A tyrosine on one helix of the target, a DUF4476 domain-containing protein from Gammaproteobacteria, was the most distinctive residue of the binding site. Around it lay a phenylalanine and several aliphatic side chains, bordered by lysines and arginines. The binder was an 83-residue minibinder.

Target sequence: MKNKTSYVFTPLFLLISLNTYAEYKTTDFSKEEYQMVVDASGNYRDCLNESAMSQIEQQNDVRVIADYAMKKCATVLEELYDYLVSANYAPEAVRRLVGRTSNKASNKLLSNLMRFMAMKKQ

Starting binder sequence: MKEKLYQAFKSALRRRHAQGGLIDFGDILAEMQPLVNQLPPALQDKVEGDMDDVQDIAADSPPSAKAVERIIDVFKDFLDKNM

Every effect described here was computed by assessing the interface of a predicted structure, and nothing was measured.

The starting binder faced the target with helix 3, helix 4 and the loop between them. Its Ile57 and Ile71 lay against that tyrosine, target Tyr34, while several of its aspartates paired with the target's basic residues. Each design carried one substitution and was compared with its parent, the best-ranked binder at that point.

## Design 1: I57V

Binder Ile57, on helix 3, rested against target Phe29, Tyr34 and Val37. Shortening it to valine left predicted binding about the same, and the parent was kept. Valine reached the same residues, which suggested that this hydrophobic patch did not depend on isoleucine's extra carbon.

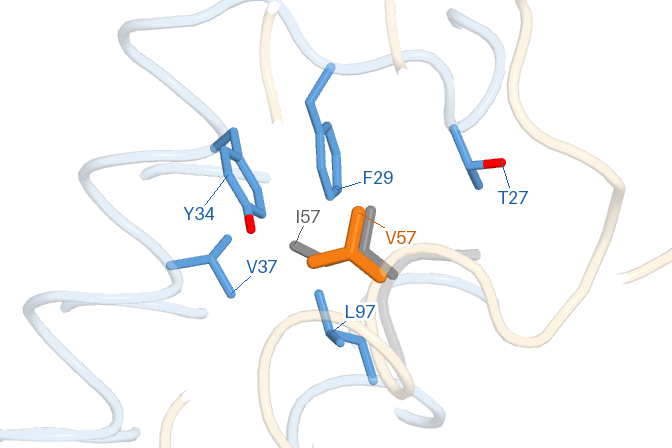
I57V, with the old side chain in gray, the new one in orange, and target Thr27, Phe29, Tyr34, Val37 and Leu97 in blue. The close-ups each come from a single predicted structure, whose polar contacts are dashed; a bond that most other predictions lack is treated as absent in the text.

## Design 2: V54M

Methionine replaced binder Val54, a helix 3 residue with no consistent target contact. The substitution was predicted to boost binding greatly, and this design became the parent.

Met54 had no consistent contact either, although binder Ala67 now met target Tyr34. The longer side chain may have altered how helices 3 and 4 sat together, but the contacts alone did not explain so large a gain.

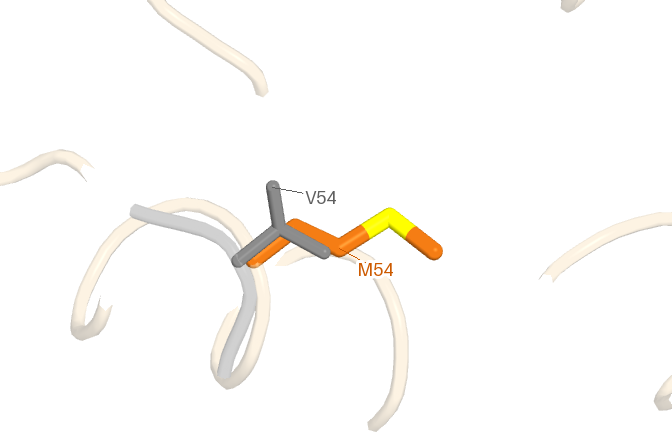
V54M, with no target residue near enough to be drawn.

## Design 3: D53S

Binder Asp53, on helix 3, formed a salt bridge with target Arg45. With serine in its place, predicted binding was essentially unchanged, so aspartate stayed. Ser53 hydrogen-bonded to Arg45 and touched target Val38, while binder Asp56 gained a hydrogen bond to target Thr101. A small, neutral polar group apparently could stand in for the charge.

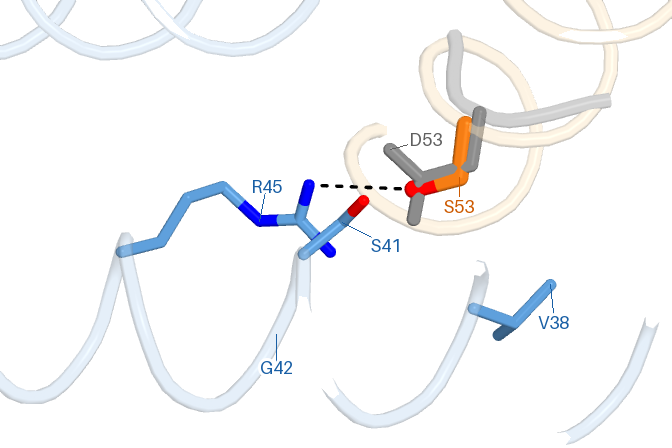
D53S beside target Val38, Ser41, Gly42 and Arg45.

## Design 4: D56A

Binder Asp56, on helix 3, lay against target Arg100 and Lys104, with a backbone hydrogen bond to the former and a salt bridge to the latter. Trimming it to alanine was predicted to boost binding, and the substitution was carried forward.

Ala56 kept only the backbone hydrogen bond. Exposed salt bridges often contribute little, because both charges must shed water to pair, and alanine favors a helix much more than aspartate does. A steadier helix may therefore have outweighed the lost contacts.

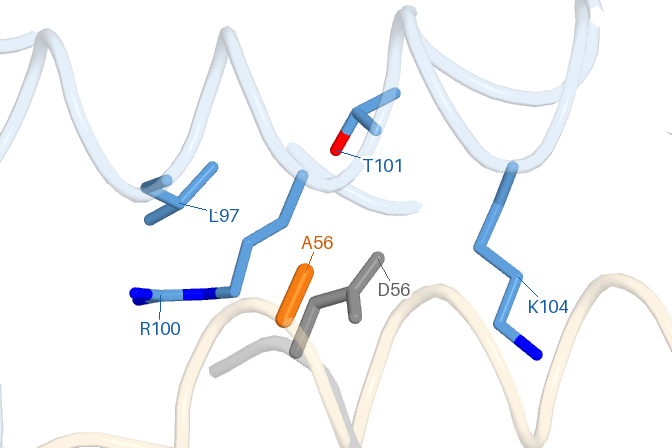
D56A with target Leu97, Arg100, Thr101 and Lys104.

## Design 5: D53W

Tryptophan replaced binder Asp53, which in this parent touched target Val38 as well as pairing with Arg45. This was predicted to diminish binding sharply, and the design was set aside.

Trp53 spread over target Tyr34, Val37, Val38 and Ser41, and binder Val74 gained contact with Val38, but the link to Arg45 was gone. Since serine had been tolerated, loss of charge alone was an unlikely cause. More probably, the large ring crowded the interface while depriving Arg45 of a polar partner.

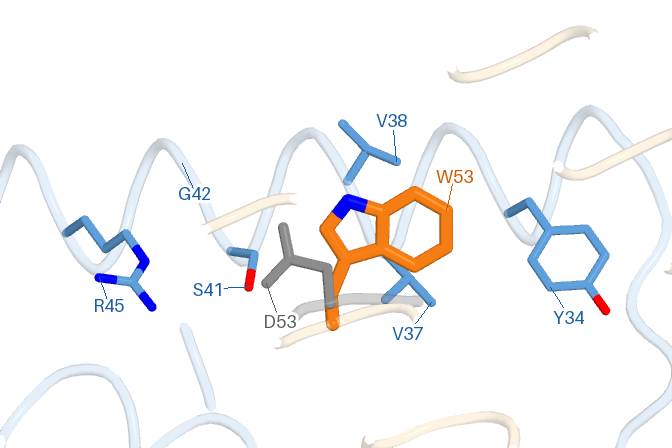
D53W among target Tyr34, Val37, Val38, Ser41, Gly42 and Arg45.

## Design 6: S61A

In the binder's loop, Ser61 only grazed target Thr27. An alanine there made no appreciable difference to predicted binding and was not retained. Ala61 had no lasting contact with the target, so the serine hydroxyl had probably contributed little.

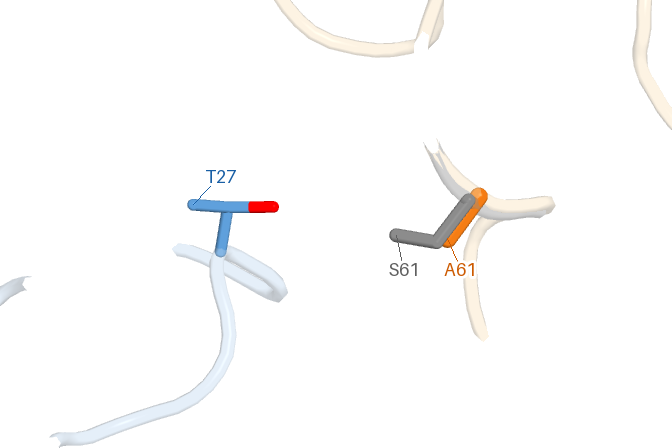
S61A near target Thr27.

## Design 7: A58H

Binder Ala58, at the end of helix 3, made no regular contact with the target. Exchanging it for histidine was predicted to boost binding, and His58 joined Met54 and Ala56 in the parent.

The histidine both leaned on target Tyr34 and hydrogen-bonded to it, and binder Met54 now reached the same tyrosine. An imidazole offers a flat face and polar nitrogens, a plausible match for tyrosine's ring and hydroxyl that alanine could not provide.

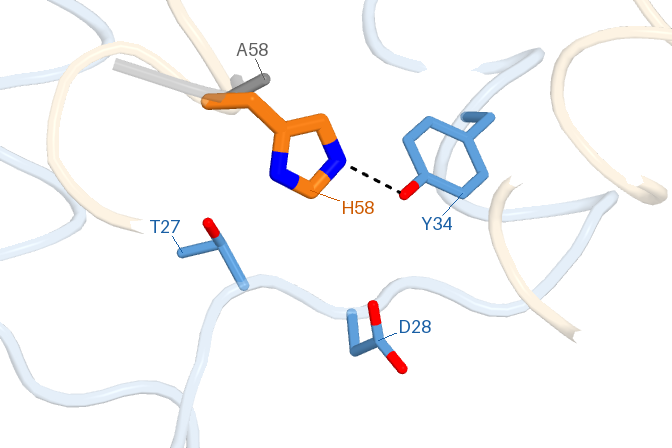
A58H with target Thr27, Asp28 and Tyr34.

## Design 8: G49N

Asparagine replaced binder Gly49, a helix 3 residue in marginal contact with target Arg45. Predicted binding held level, and glycine was kept. Asn49 lay along Arg45 and hydrogen-bonded to target Lys108, which also gained a salt bridge from binder Asp52. These bonds to flexible side chains may have done little more than replace bonds to water.

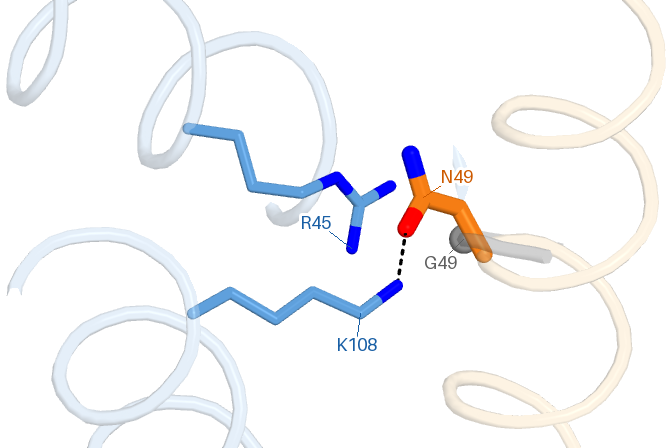
G49N with target Arg45 and Lys108.

## Design 9: R70I

Binder Arg70, on helix 4, hydrogen-bonded to the backbone of target Phe29 and touched Ser30, Lys31 and Tyr34. Isoleucine here was predicted neither to boost nor to diminish binding, so the parent stood.

Ile70 kept only the Lys31 and Tyr34 contacts. Elsewhere, binder Asp73 lost touch with target Lys31, and binder Asp45 paired with target Lys108. The hydrogen bond to Phe29 seemed dispensable, or at least easily offset.

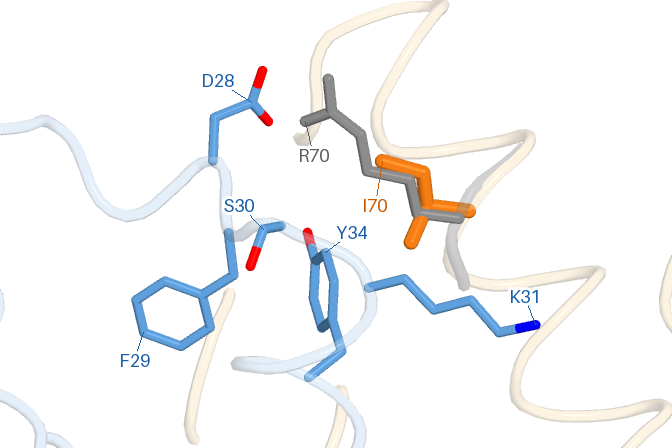
R70I alongside target Asp28, Phe29, Ser30, Lys31 and Tyr34.

## Design 10: A67F

Binder Ala67, on helix 4, sat against target Tyr34. Enlarging it to phenylalanine was predicted to diminish binding greatly, and alanine remained.

Phe67 touched target Asp28, Phe29 and Tyr34, and binder Val74 also reached Tyr34. However, binder His58 lost its hydrogen bond to that tyrosine, and binder Asp53 and Ile57 parted from target Val38 and Leu97, respectively. The ring probably acted as a wedge in a tight space, displacing helix 3 from its partners.

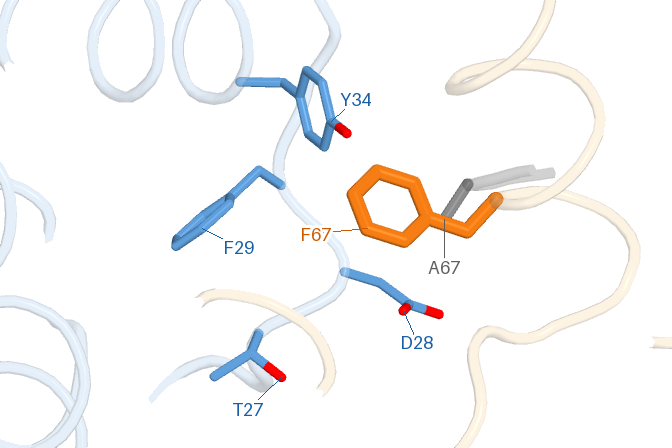
A67F with target Thr27, Asp28, Phe29 and Tyr34.

## Design 11: I57M

Methionine took the place of binder Ile57, which by now contacted target Leu97 as well as Phe29, Tyr34 and Val37. Modelled binding was comparable to the parent's, and isoleucine stayed.

Met57 kept all those partners, while binder His58 and Val74 picked up target Phe29 and Gln35, respectively. Together with the valine result, this suggested that the patch accepted aliphatic side chains of several shapes.

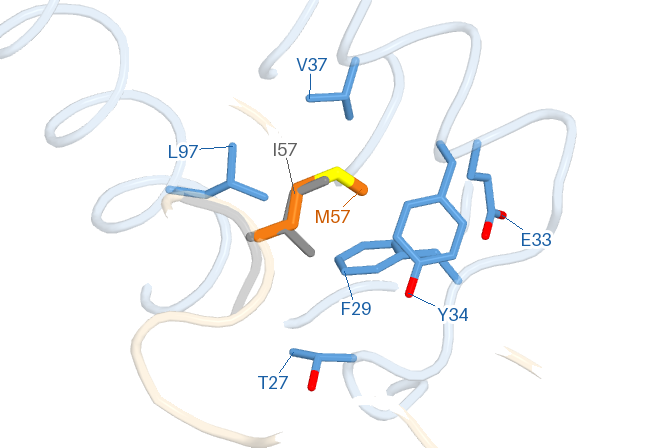
I57M among target Thr27, Phe29, Glu33, Tyr34, Val37 and Leu97.

## Design 12: S64P

Ser64, in the binder's loop, hydrogen-bonded to target Asp28 through both backbone and side chain. Substituting proline had no clear effect on predicted binding, and the parent was retained.

Pro64 simply rested on Asp28, which gained a salt bridge with binder Arg70, and binder His58 reached target Thr27. These contacts, perhaps with a stiffer loop, may have made up for the lost hydrogen bonds.

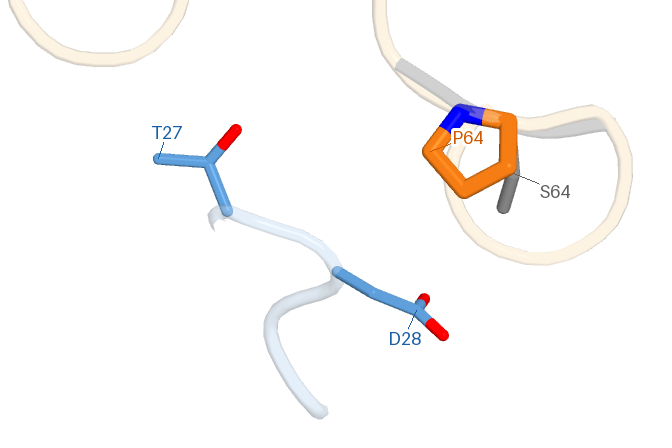
S64P next to target Thr27 and Asp28.

## Design 13: R70N

Binder Arg70, still bonded to the backbone of target Phe29 and lying against Ser30, Lys31 and Tyr34, was changed to asparagine. The design was predicted to bind about as well as its parent and was not adopted.

Asn70 reproduced all those interactions, and binder Val74 added contacts with target Tyr34 and Gln35. As with isoleucine, arginine's length and charge appeared unnecessary.

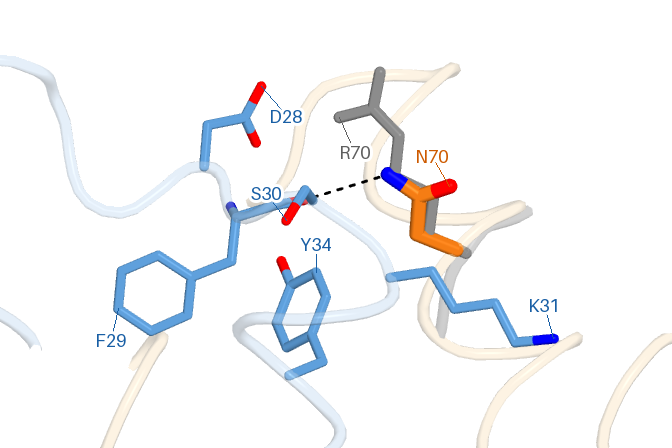
R70N with target Asp28, Phe29, Ser30, Lys31 and Tyr34.

## Design 14: G49Q

Glutamine replaced binder Gly49, which only brushed target Arg45. Computed binding stayed much as it was, and so did the parent.

Gln49 settled against Arg45, and the nearby charges changed partners. Binder Asp52 paired with target Arg45 and Lys104, binder Asp53 traded its Arg45 salt bridge for a hydrogen bond to target Ser41, and binder Glu48 lost its pairing with target Lys108. This polar edge seemed to allow several arrangements of similar value.

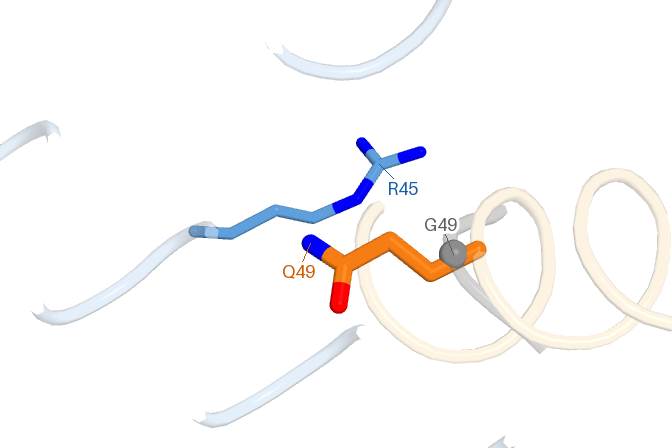
G49Q beside target Arg45.

## Design 15: M54Y

Binder Met54, now in contact with target Tyr34, was changed to tyrosine. The substitution was neutral for predicted binding, and methionine was kept.

Tyr54 touched target Val38 instead, and binder Val74 met target Gln35. Both methionine and tyrosine are larger than valine and lack its branch next to the backbone, so space filling or helix geometry may have mattered more than any particular contact.

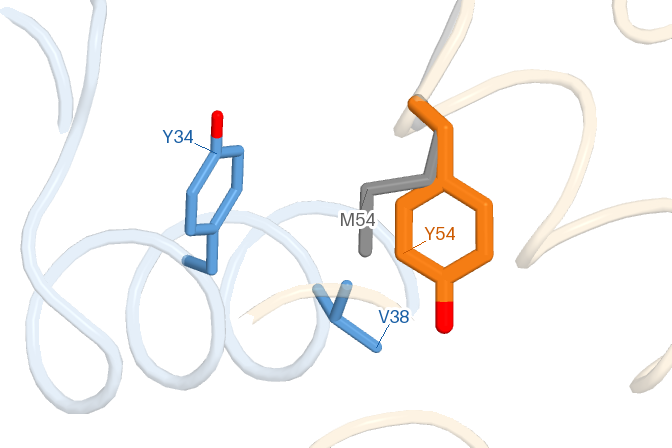
M54Y with target Tyr34 and Val38.

## Design 16: D73L

Binder Asp73, on helix 4, lay against target Lys31. Leucine in its place left predicted binding about level and was not carried forward. Leu73 touched the same lysine, and binder Val74 gained contact with target Gln35. The charge at position 73 was probably expendable because the aspartate had only rested on Lys31, without a salt bridge.

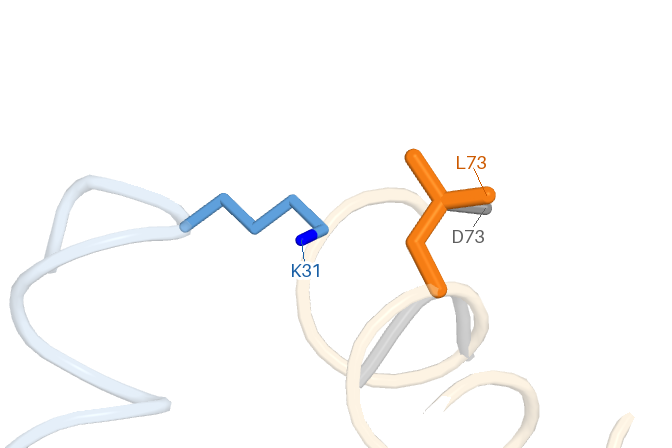
D73L next to target Lys31.

## Design 17: A67S

Serine replaced binder Ala67, which touched target Tyr34. No real shift in binding was predicted, and the parent stood.

Ser67 kept that contact and hydrogen-bonded to target Asp28 and Tyr34, while binder Asp45 paired with target Lys108. Unlike phenylalanine, serine apparently fitted the space, though its new bonds may only have repaid the cost of burying a hydroxyl.

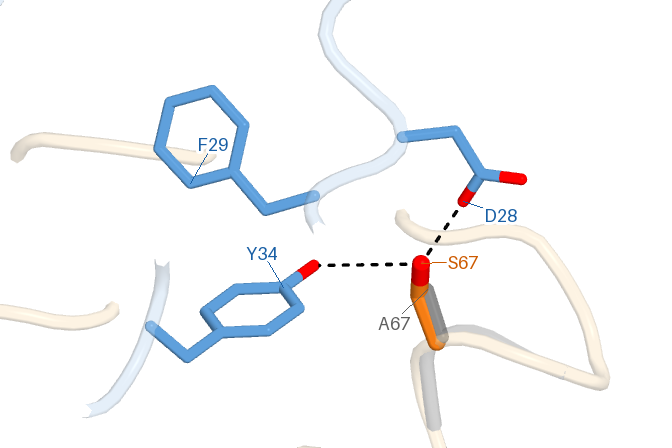
A67S with target Asp28, Phe29 and Tyr34.

## Design 18: H58L

Binder His58 lay on target Tyr34 and hydrogen-bonded to it. Replacing it with leucine was predicted to diminish binding, so histidine was retained.

Leu58 scarcely reached Tyr34. Binder Met54 also lost that tyrosine, and binder Ser64 lost its backbone hydrogen bond to target Asp28. With both alanine and leucine ranking below histidine, the advantage likely came from the polar ring rather than from bulk alone.

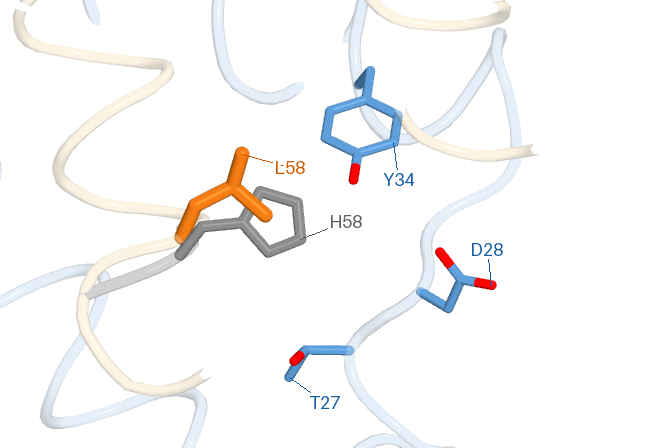
H58L with target Thr27, Asp28 and Tyr34.

## The best-ranked design

Design 7, carrying V54M, D56A and A58H, was the best overall. Together these substitutions were predicted to boost binding greatly over the start, and the interface was modelled with confidence.

Final binder sequence: MKEKLYQAFKSALRRRHAQGGLIDFGDILAEMQPLVNQLPPALQDKVEGDMDDMQAIHADSPPSAKAVERIIDVFKDFLDKNM

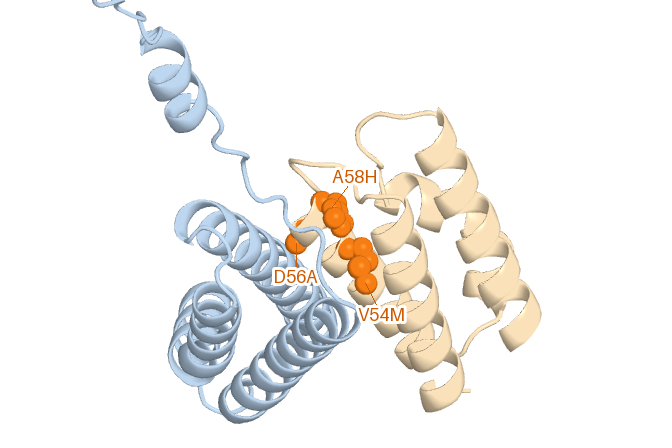
The whole final complex, with the target in pale blue, the binder in pale orange, and the side chains changed by V54M, D56A and A58H as orange spheres.

## What this target wants from a binder

The predictions favored enclosing target Tyr34 without crowding it, using binder positions 54, 57, 58, 67, 70 and 71. Position 58 did best with a hydrogen-bonding histidine, and position 67 with a small residue, alanine or serine. Position 54 favored methionine over valine, with tyrosine about as good as methionine. Position 57 accepted isoleucine, valine or methionine, position 70 tolerated quite different chemistries, and Ile71 was never varied.

Around this center, binder Glu48, Asp53, Asp60 and Asp77 paired with the target's lysines and arginines, and binder Ser64 bonded to target Asp28, though proline served as well there. Position 53 suited a small polar partner for target Arg45, whereas position 56 favored alanine even at the cost of a salt bridge. Extra polar contacts at the edge brought no predicted gain.

The predictions argued against leucine at position 58 and, most strongly, against large aromatic residues at 53 or 67, which touched more of the target but displaced existing interactions.